Side-chain requirements of a nanobody against a gluconate 2-dehydrogenase subunit 3 family protein

A binder at this site has to cover nonpolar side chains while accommodating the charged and polar groups around them. The target was a bacterial protein of the gluconate 2-dehydrogenase subunit 3 family, possibly a single domain of it. All structures and binding effects described here were computed, and none was measured in a laboratory.

Target sequence: MLEAQAPADRAELANETTPTVAALFQKSTDRLDPFTRDCFAYLGPFAPKPATFDLEAMKAVWQVEDAKPTVKVLVDRGLLEYVPSMDRYQMHALLVMHANSLLTD

Starting nanobody sequence: QVQLQESGGGLVQAGGSLRLSCAASGSGFVIENMDWDRQAPGKQRELVATIAINRRTKYADSVKGRFTISRDNAKNTVYLQMNSLKPEDTAVYYCNAKWVTPDGSTGSYWGQGTQVTVSS

Co-folded model of the target and the binder:
């Protein structure tokens, strides 16, 4: 059973590790262009408690003329959730933690 | 509401250095820009340096090459490293934070100021 770390075993070992939710978030944000990744990170401070924010807030934070293209990328990747009844957006708690972790020097 | 606390001012000899800090506290907002302004006795307040959330900076010509602004976005703290200080840098230094709410409203807060005195 303990077959050492041969190359064939590495392929199986790589498939054995199921990504955690945090690892999936990291992979998803790593695939964003740098601007969009920063835009996601900047939203972290909005929601230390379950809260929503709107397009005008994201426009102001990102200093862009139109936030919708970036919002669409984030929503399509599951990094941001649209709330149709309010026409606002929110982030799950684990995503807030991930966004705040990306706010580094 | 955003609260600002400056620190690091004091008395220093010309040619010396000081590092100012300004920590913003509060929750539920984003700090978009953070600035350092200064006001010498009998003079108008002037912008010294500004830093945006993306860390882009701008400096007054009188301090370029001597002062460096930086920020820690995780701590909502801005720093001003002041090197090669001159007597004309003597002033009260004020921190300003520009913030954004979840509804897109913006506002601005100033700290109480910290005195910097450069002796010849």
């Amino acid at each position: 059973m303990l077959e050492a770390q041969a190359p064939a075993d590495r392929a199986e070992l790589a498939n054995e590790t199921t990504p955690t939710v945090a690892a999936l978030f990291q992979k998803s944000t790593d695939r964003l262009d740098p601007f969009t990744r920063d835009c996601f990170a900047y939203l972290g401070p909005f929601a230390p408690k379950p809260a929503t924010f709107d397009l005008e807030a994201m426009k102001a934070v990102w200093q862009v003329e139109d936030a919708k293209p970036t919002v669409k990328v984030l929503v399509d990747r599951g990094l941001l959730e649209y709330v149709p009844s309010m026409d606002r957006y929110q982030m799950h708690a684990l995503l807030v933690m991930h966004a705040n972790s990306l706010l580094t020097d | 509401q955003v609260q600002l606390q400056e620190s690091g001012g004091g008395l220093v000899q010309a040619g010396g250095s000081l590092r100012l800090s300004c920590a913003a506290s509060g929750s539920g907002f984003v700090i978009e820009n953070m600035d350092w302004d200064r006001q010498a006795p009998g003079k108008q307040r002037e912008l010294v340096a500004t830093i945006a959330i993306n860390r882009r900076t701008k400096y007054a010509d009188s301090v370029k090459g001597r002062f460096t602004i930086s920020r820690d976005n995780a701590k909502n703290t801005v720093y001003l490293q002041m090197n090669s200080l001159k007597p004309e840098d003597t002033a009260v230094y004020y921190c300003n934070a520009k913030w954004v709410t979840p509804d897109g409203s913006t506002g601005s807060y100033w700290g109480q100021g910290t005195q910097v005195t450069v002796s010849s």

Numbering runs sequentially along each chain, not by an antibody scheme. Target residues are marked as such, and all others belong to the binder. Each variant was made from and compared with the current lead, initially the starting nanobody.

The first variant was Glu32Thr + Thr101Val + Pro102Tyr. In CDR1, Glu32 had hydrogen-bonded to target Gln63. In CDR3, Thr101 had grazed the surface, while Pro102 had packed against target Phe46 and Phe53 and made backbone hydrogen bonds to target Asp54 and Arg88. The variant was predicted to be a worse binder than the current lead. Tyr102 added contacts with target Ala47, but Thr32 made no steady contact, and both links from positions 102 and 103 to target Arg88 disappeared. The larger ring may have displaced the loop.

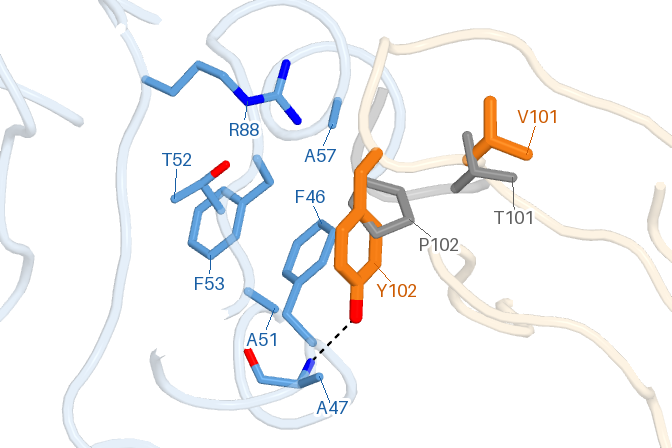
Pro102Tyr and Thr101Val near target Phe46, Ala47, Phe53 and Arg88, with old side chains gray, new ones orange and target residues blue. Dashes in these pictures mark polar contacts in a single prediction; the text follows the consensus of the predictions, so the two can differ.

Ser27Gly + Phe29Trp + Val100Asp changed a non-contacting serine, a phenylalanine that brushed target Pro45 and Phe46, and a valine packed on target Ala60 and Val61. Following these swaps, predicted binding was severely impaired. No reliable pose emerged, possibly because a carboxylate is costly to bury against a nonpolar helix face.

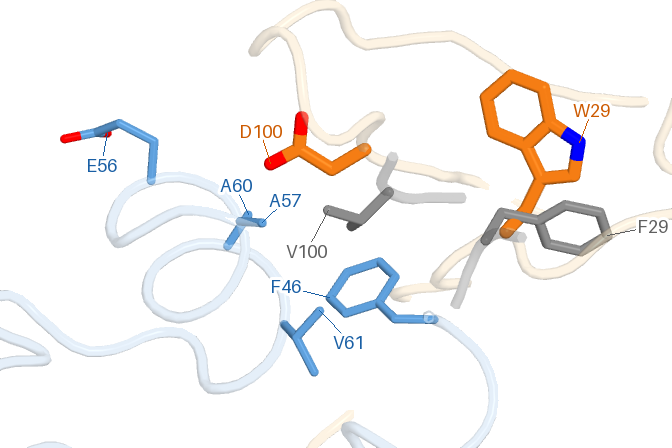
Val100Asp and Phe29Trp, overlaid on the lead's pose, near target Phe46, Ala60 and Val61.

In Ile53Gly + Val100Leu + Asp103Ser, Ile53 of CDR2 had rested on target Tyr42 and Val100 on the target helix. Asp103 had formed a salt bridge with target Arg88, close to the like charge of target Asp54. The computed verdict was much weaker binding. The complex could not be modelled with confidence, perhaps because three contacts were disturbed at once.

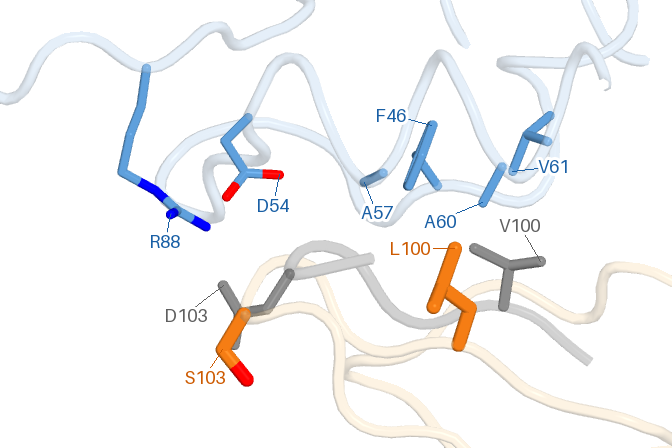
Val100Leu and Asp103Ser with target Asp54, Ala60, Val61 and Arg88.

Val30Asp + Asn54Arg + Arg55Lys altered the valine nestled among target Pro45, Phe46 and Val61, an asparagine skimming target Tyr42, and the arginine paired with target Asp105. Binding was expected to be far weaker than the lead's. No dependable pose was found, and a charge in the nonpolar niche of Val30 was a plausible cause.

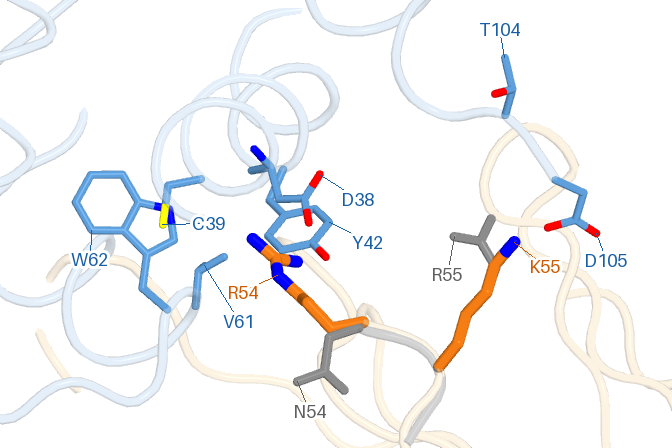
Asn54Arg and Arg55Lys, overlaid on the lead's pose, near target Tyr42, Trp62 and Asp105.

Glu32Ile + Asp103Gly removed the carboxylates that had engaged target Gln63 and Arg88. The binder was predicted to hold about as before, and the lead was kept. The pose shifted: Ile32 packed on target Val61, Val30 lost some packing, and Arg55 lost its salt bridge while Arg56 gained one with target Asp38. Gains and losses may have cancelled.

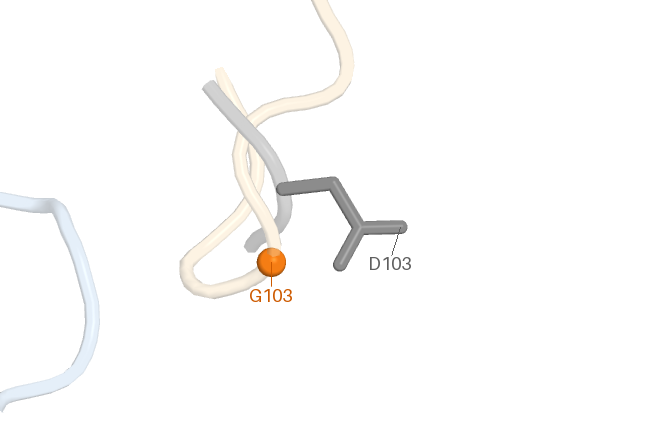
Asp103Gly, with the old binder overlaid on the new pose and no target residue near enough to draw.

Val30Trp + Pro102Leu enlarged two residues that had both packed on target Phe46. This variant was modelled as a far worse binder. It had no trustworthy pose, suggesting limited room around that ring.

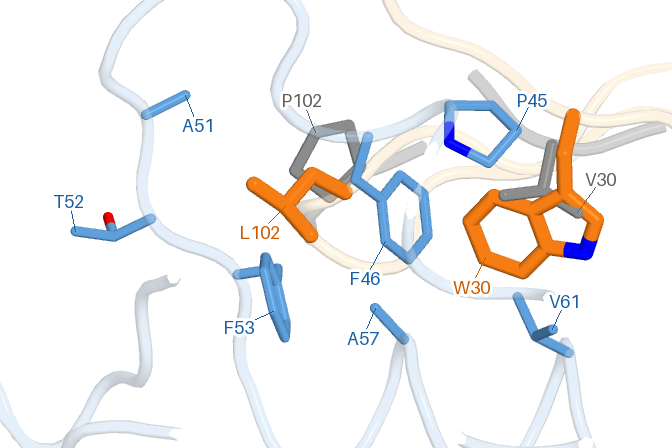
Val30Trp and Pro102Leu, overlaid on the lead's pose, near target Pro45, Phe46, Phe53 and Val61.

Arg55Lys + Pro102Leu + Gly104Glu changed the partner of target Asp105, the proline on the target phenylalanines, and a glycine lying lightly against target Asp54, Glu56, Ala57 and Ala60. Predicted binding deteriorated sharply. The binder could not be placed reliably. Loss of the proline or repulsion between Glu104 and the target acids could have contributed.

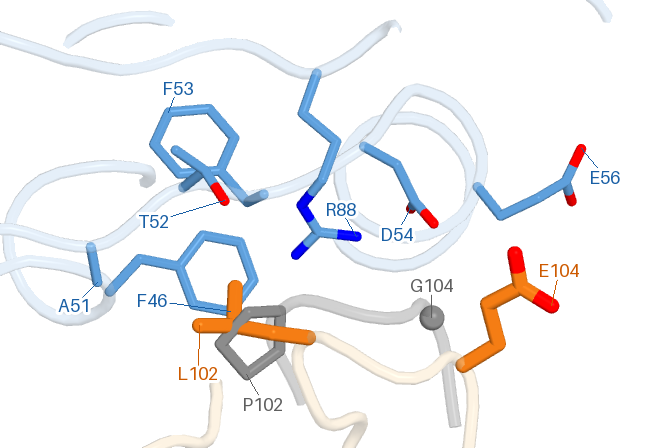
Pro102Leu and Gly104Glu, overlaid on the lead's pose, near target Phe46, Phe53, Asp54 and Glu56.

Val100Ala + Pro102Lys replaced the CDR3 residues packed on the target's helix and phenylalanines, respectively. The prediction was greatly weakened binding. Again no pose was credible, probably reflecting lost nonpolar bulk and a charge set against aromatic rings.

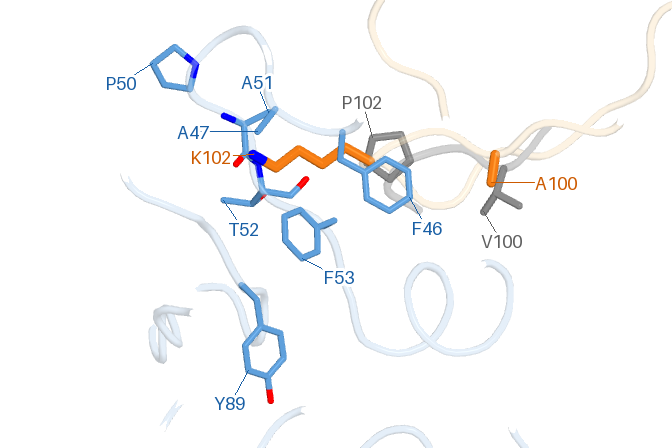
Pro102Lys and Val100Ala, overlaid on the lead's pose, near target Phe46, Ala47 and Phe53.

Val30Gln + Arg55Asp + Asp103His altered the valine beside target Phe46 and the residues bridging to target Asp105 and Arg88. Binding was expected to fall far below the lead's. No pose was well defined. Asp55 would have faced a like charge, although the other swaps may have mattered as much.

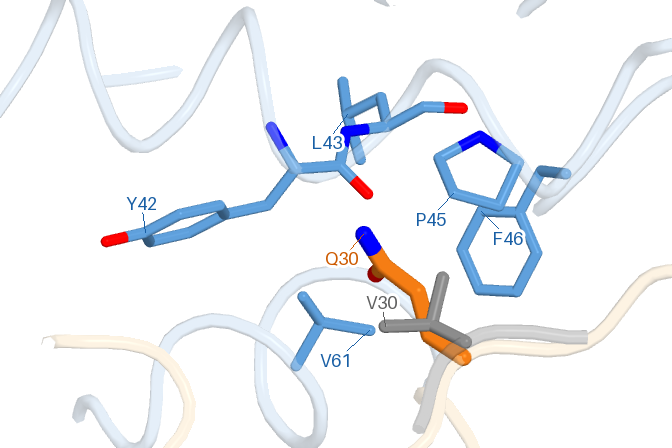
Val30Gln, overlaid on the lead's pose, near target Pro45, Phe46 and Val61.

Glu32Ile + Ser105Lys replaced the glutamate bonded to target Gln63 and a serine with no steady contact. The binder was predicted to bind more tightly and became the current lead. Ile32 packed on target Val61, while Lys105 stayed clear of the target. Extended nonpolar packing seemed the likelier explanation, though Glu32Ile was never tested alone.

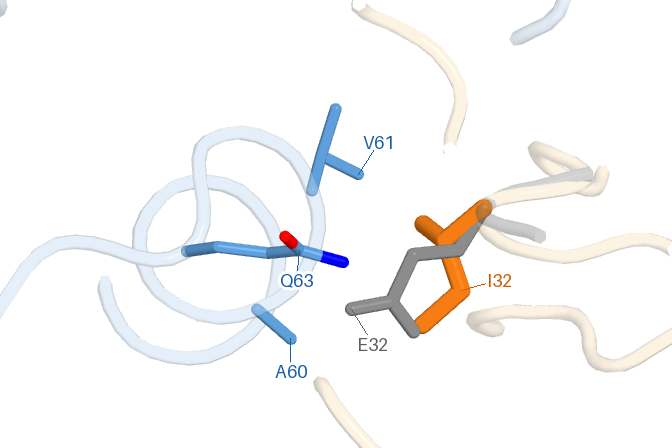
Glu32Ile beside target Ala60, Val61 and Gln63.

Phe29Val + Gly104Arg changed two residues in marginal contact, the former with target Pro45 and Phe46 and the latter around target Glu56. The variant was computed to be a better binder and took over as lead. Val29 remained peripheral, whereas Arg104 packed on target Glu56 and Ala57. That packing may have helped, but so might the smaller residue at 29.

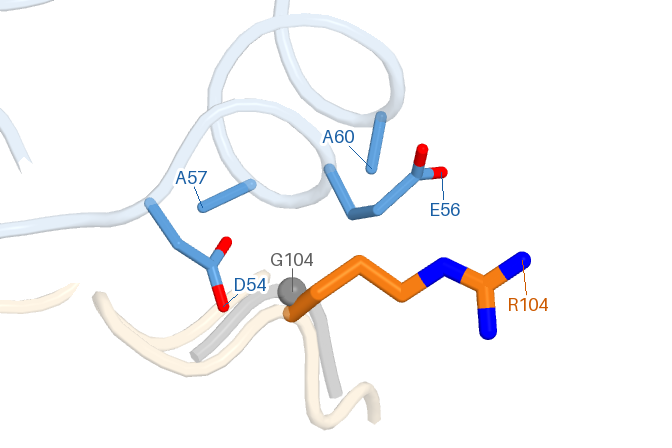
Gly104Arg near target Asp54, Glu56, Ala57 and Ala60.

Val30Leu + Asn54Val lengthened the residue among target Pro45, Phe46 and Val61 and replaced the asparagine near target Tyr42. The modelled complex showed strongly impaired binding. Leu30 kept the same partners, Val54 reached target Trp62, and Asn73 bonded to target Tyr42. However, Ala74, Val100 and Pro102 lost packing on target Leu103, Ala60 and Phe53, respectively, as if the binder had been levered outward.

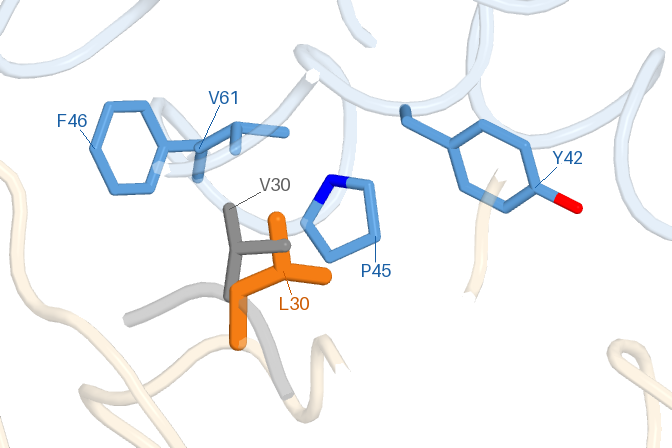
Val30Leu among target Tyr42, Pro45, Phe46 and Val61.

Ile53Leu + Pro102Ala + Arg104Gln altered residues packed on target Tyr42, the target phenylalanines, and target Glu56 and Ala57, respectively. Binding was predicted to weaken. All three replacements kept those partners, and Ala102 added a backbone bond to target Arg88, so the contacts did not explain the decline. Loss of proline's rigidity was one possibility.

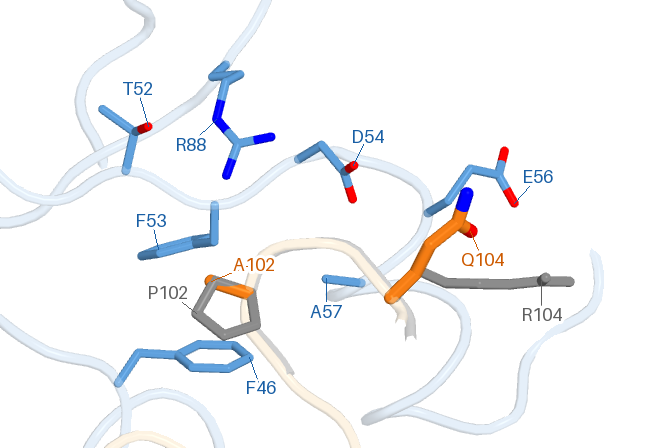
Pro102Ala and Arg104Gln near target Phe46, Phe53, Glu56 and Ala57.

Trp99Asp + Thr101Asp + Arg104Gly changed a tryptophan without steady contact, a threonine grazing target Phe46 and Ala57, and the arginine lying on target Glu56 and Ala57. Binding was expected to be stronger, and this variant became the lead. Asp99 made no steady contact, and Asp101 and Gly104 made only faint ones, leaving the gain unexplained. Arg104 was evidently dispensable in this background.

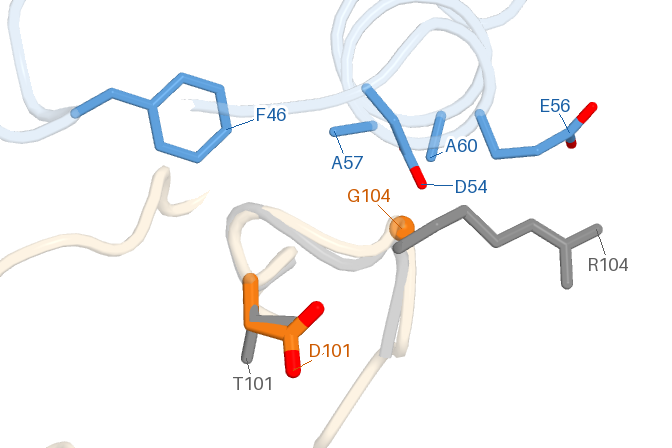
Arg104Gly and Thr101Asp near target Phe46, Asp54, Glu56 and Ala57.

Val29Leu + Pro102Phe enlarged the valine at the edge of target Pro45 and Phe46 and the proline on target Phe46 and Phe53. The binder was predicted to hold much more loosely. Phe102 retained the proline's contacts, Leu29 brushed only target Pro45, and framework Asn73 left target Leu103. These small changes hardly accounted for so large a drop.

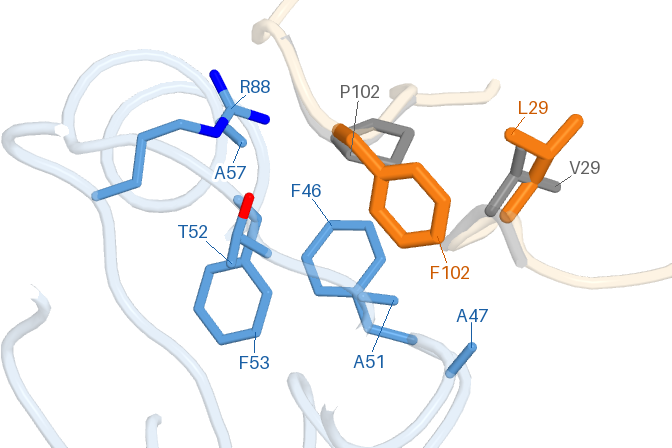
Pro102Phe and Val29Leu, with target Phe46, Ala47, Phe53 and Arg88.

Val30Leu + Asp103Ser changed the valine in the niche beside target Phe46 and the aspartate paired with target Arg88. The variant was computed to be a much worse binder. Ser103 offered a hydrogen bond in place of the salt bridge. Leu30 kept its partners, but Val100 lost target Ala57 and Val61, and Asn73 lost target Leu103. As before, leucine at 30 coincided with lost packing elsewhere, suggesting it was too long.

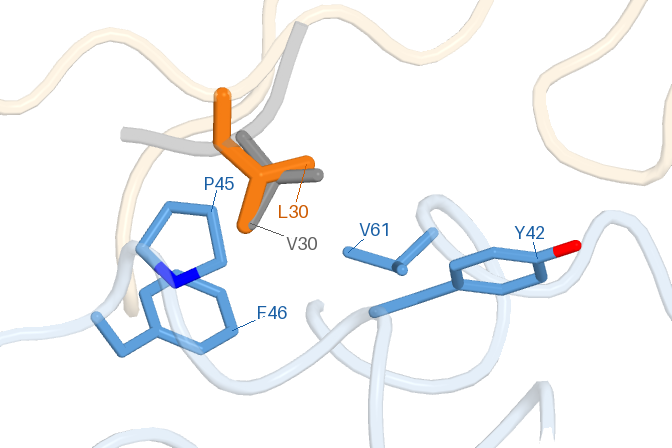
Val30Leu against target Pro45, Phe46 and Val61.

Val29Leu + Arg55Gly + Asp103Glu altered the valine bordering target Pro45 and the partners of target Asp105 and Arg88. Predicted binding was heavily impaired. Glu103 preserved its salt bridge, but Gly55 made no steady contact and Asn33 lost its hydrogen bond to target Gln63. Removing the arginine probably contributed, although Val29Leu had also appeared in another poor variant.

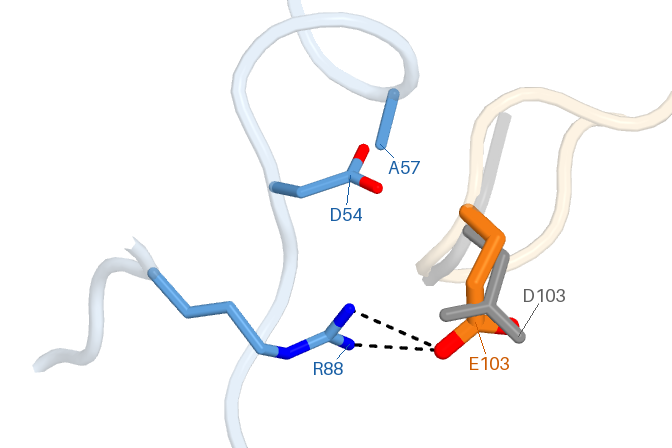
Asp103Glu near target Asp54, Ala57 and Arg88.

The best design overall was the lead produced by Trp99Asp + Thr101Asp + Arg104Gly. Relative to the start it carried Phe29Val + Glu32Ile + Trp99Asp + Thr101Asp + Ser105Lys, with glycine restored at 104. It was predicted to bind far better, through a confidently modelled interface.

Final nanobody sequence: QVQLQESGGGLVQAGGSLRLSCAASGSGVVIINMDWDRQAPGKQRELVATIAINRRTKYADSVKGRFTISRDNAKNTVYLQMNSLKPEDTAVYYCNAKDVDPDGKTGSYWGQGTQVTVSS

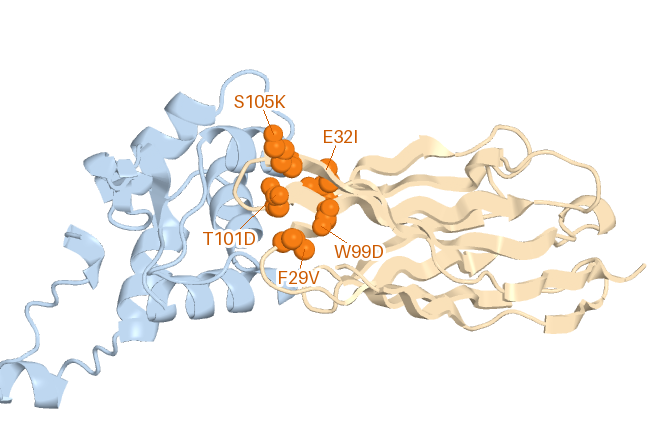
The final complex, with the target pale blue, the binder pale orange and side chains that differ from the start as orange spheres.

Because swaps always came in groups, the preferences at single positions remained inferences. The predictions favored compact nonpolar side chains at the center: Val30 against target Pro45, Phe46 and Val61, Ile32 on target Val61, Val100 on target Ala57, Ala60 and Val61, and Pro102 on target Phe46 and Phe53, with backbone bonds to target Asp54 and Arg88. Around these, they favored keeping Ile53 on target Tyr42, Asn33 bonded to target Gln63, framework Asn73 and Ala74 on target Leu103, and the salt bridges from Arg55 to target Asp105 and from Asp103 to target Arg88. Positions 99, 101, 104 and 105 could accept a suitable charge. The predictions argued against added bulk or polarity at 30, 100 and 102, and even against trimming the latter two, since every variant that altered one of these three positions was expected to bind more weakly.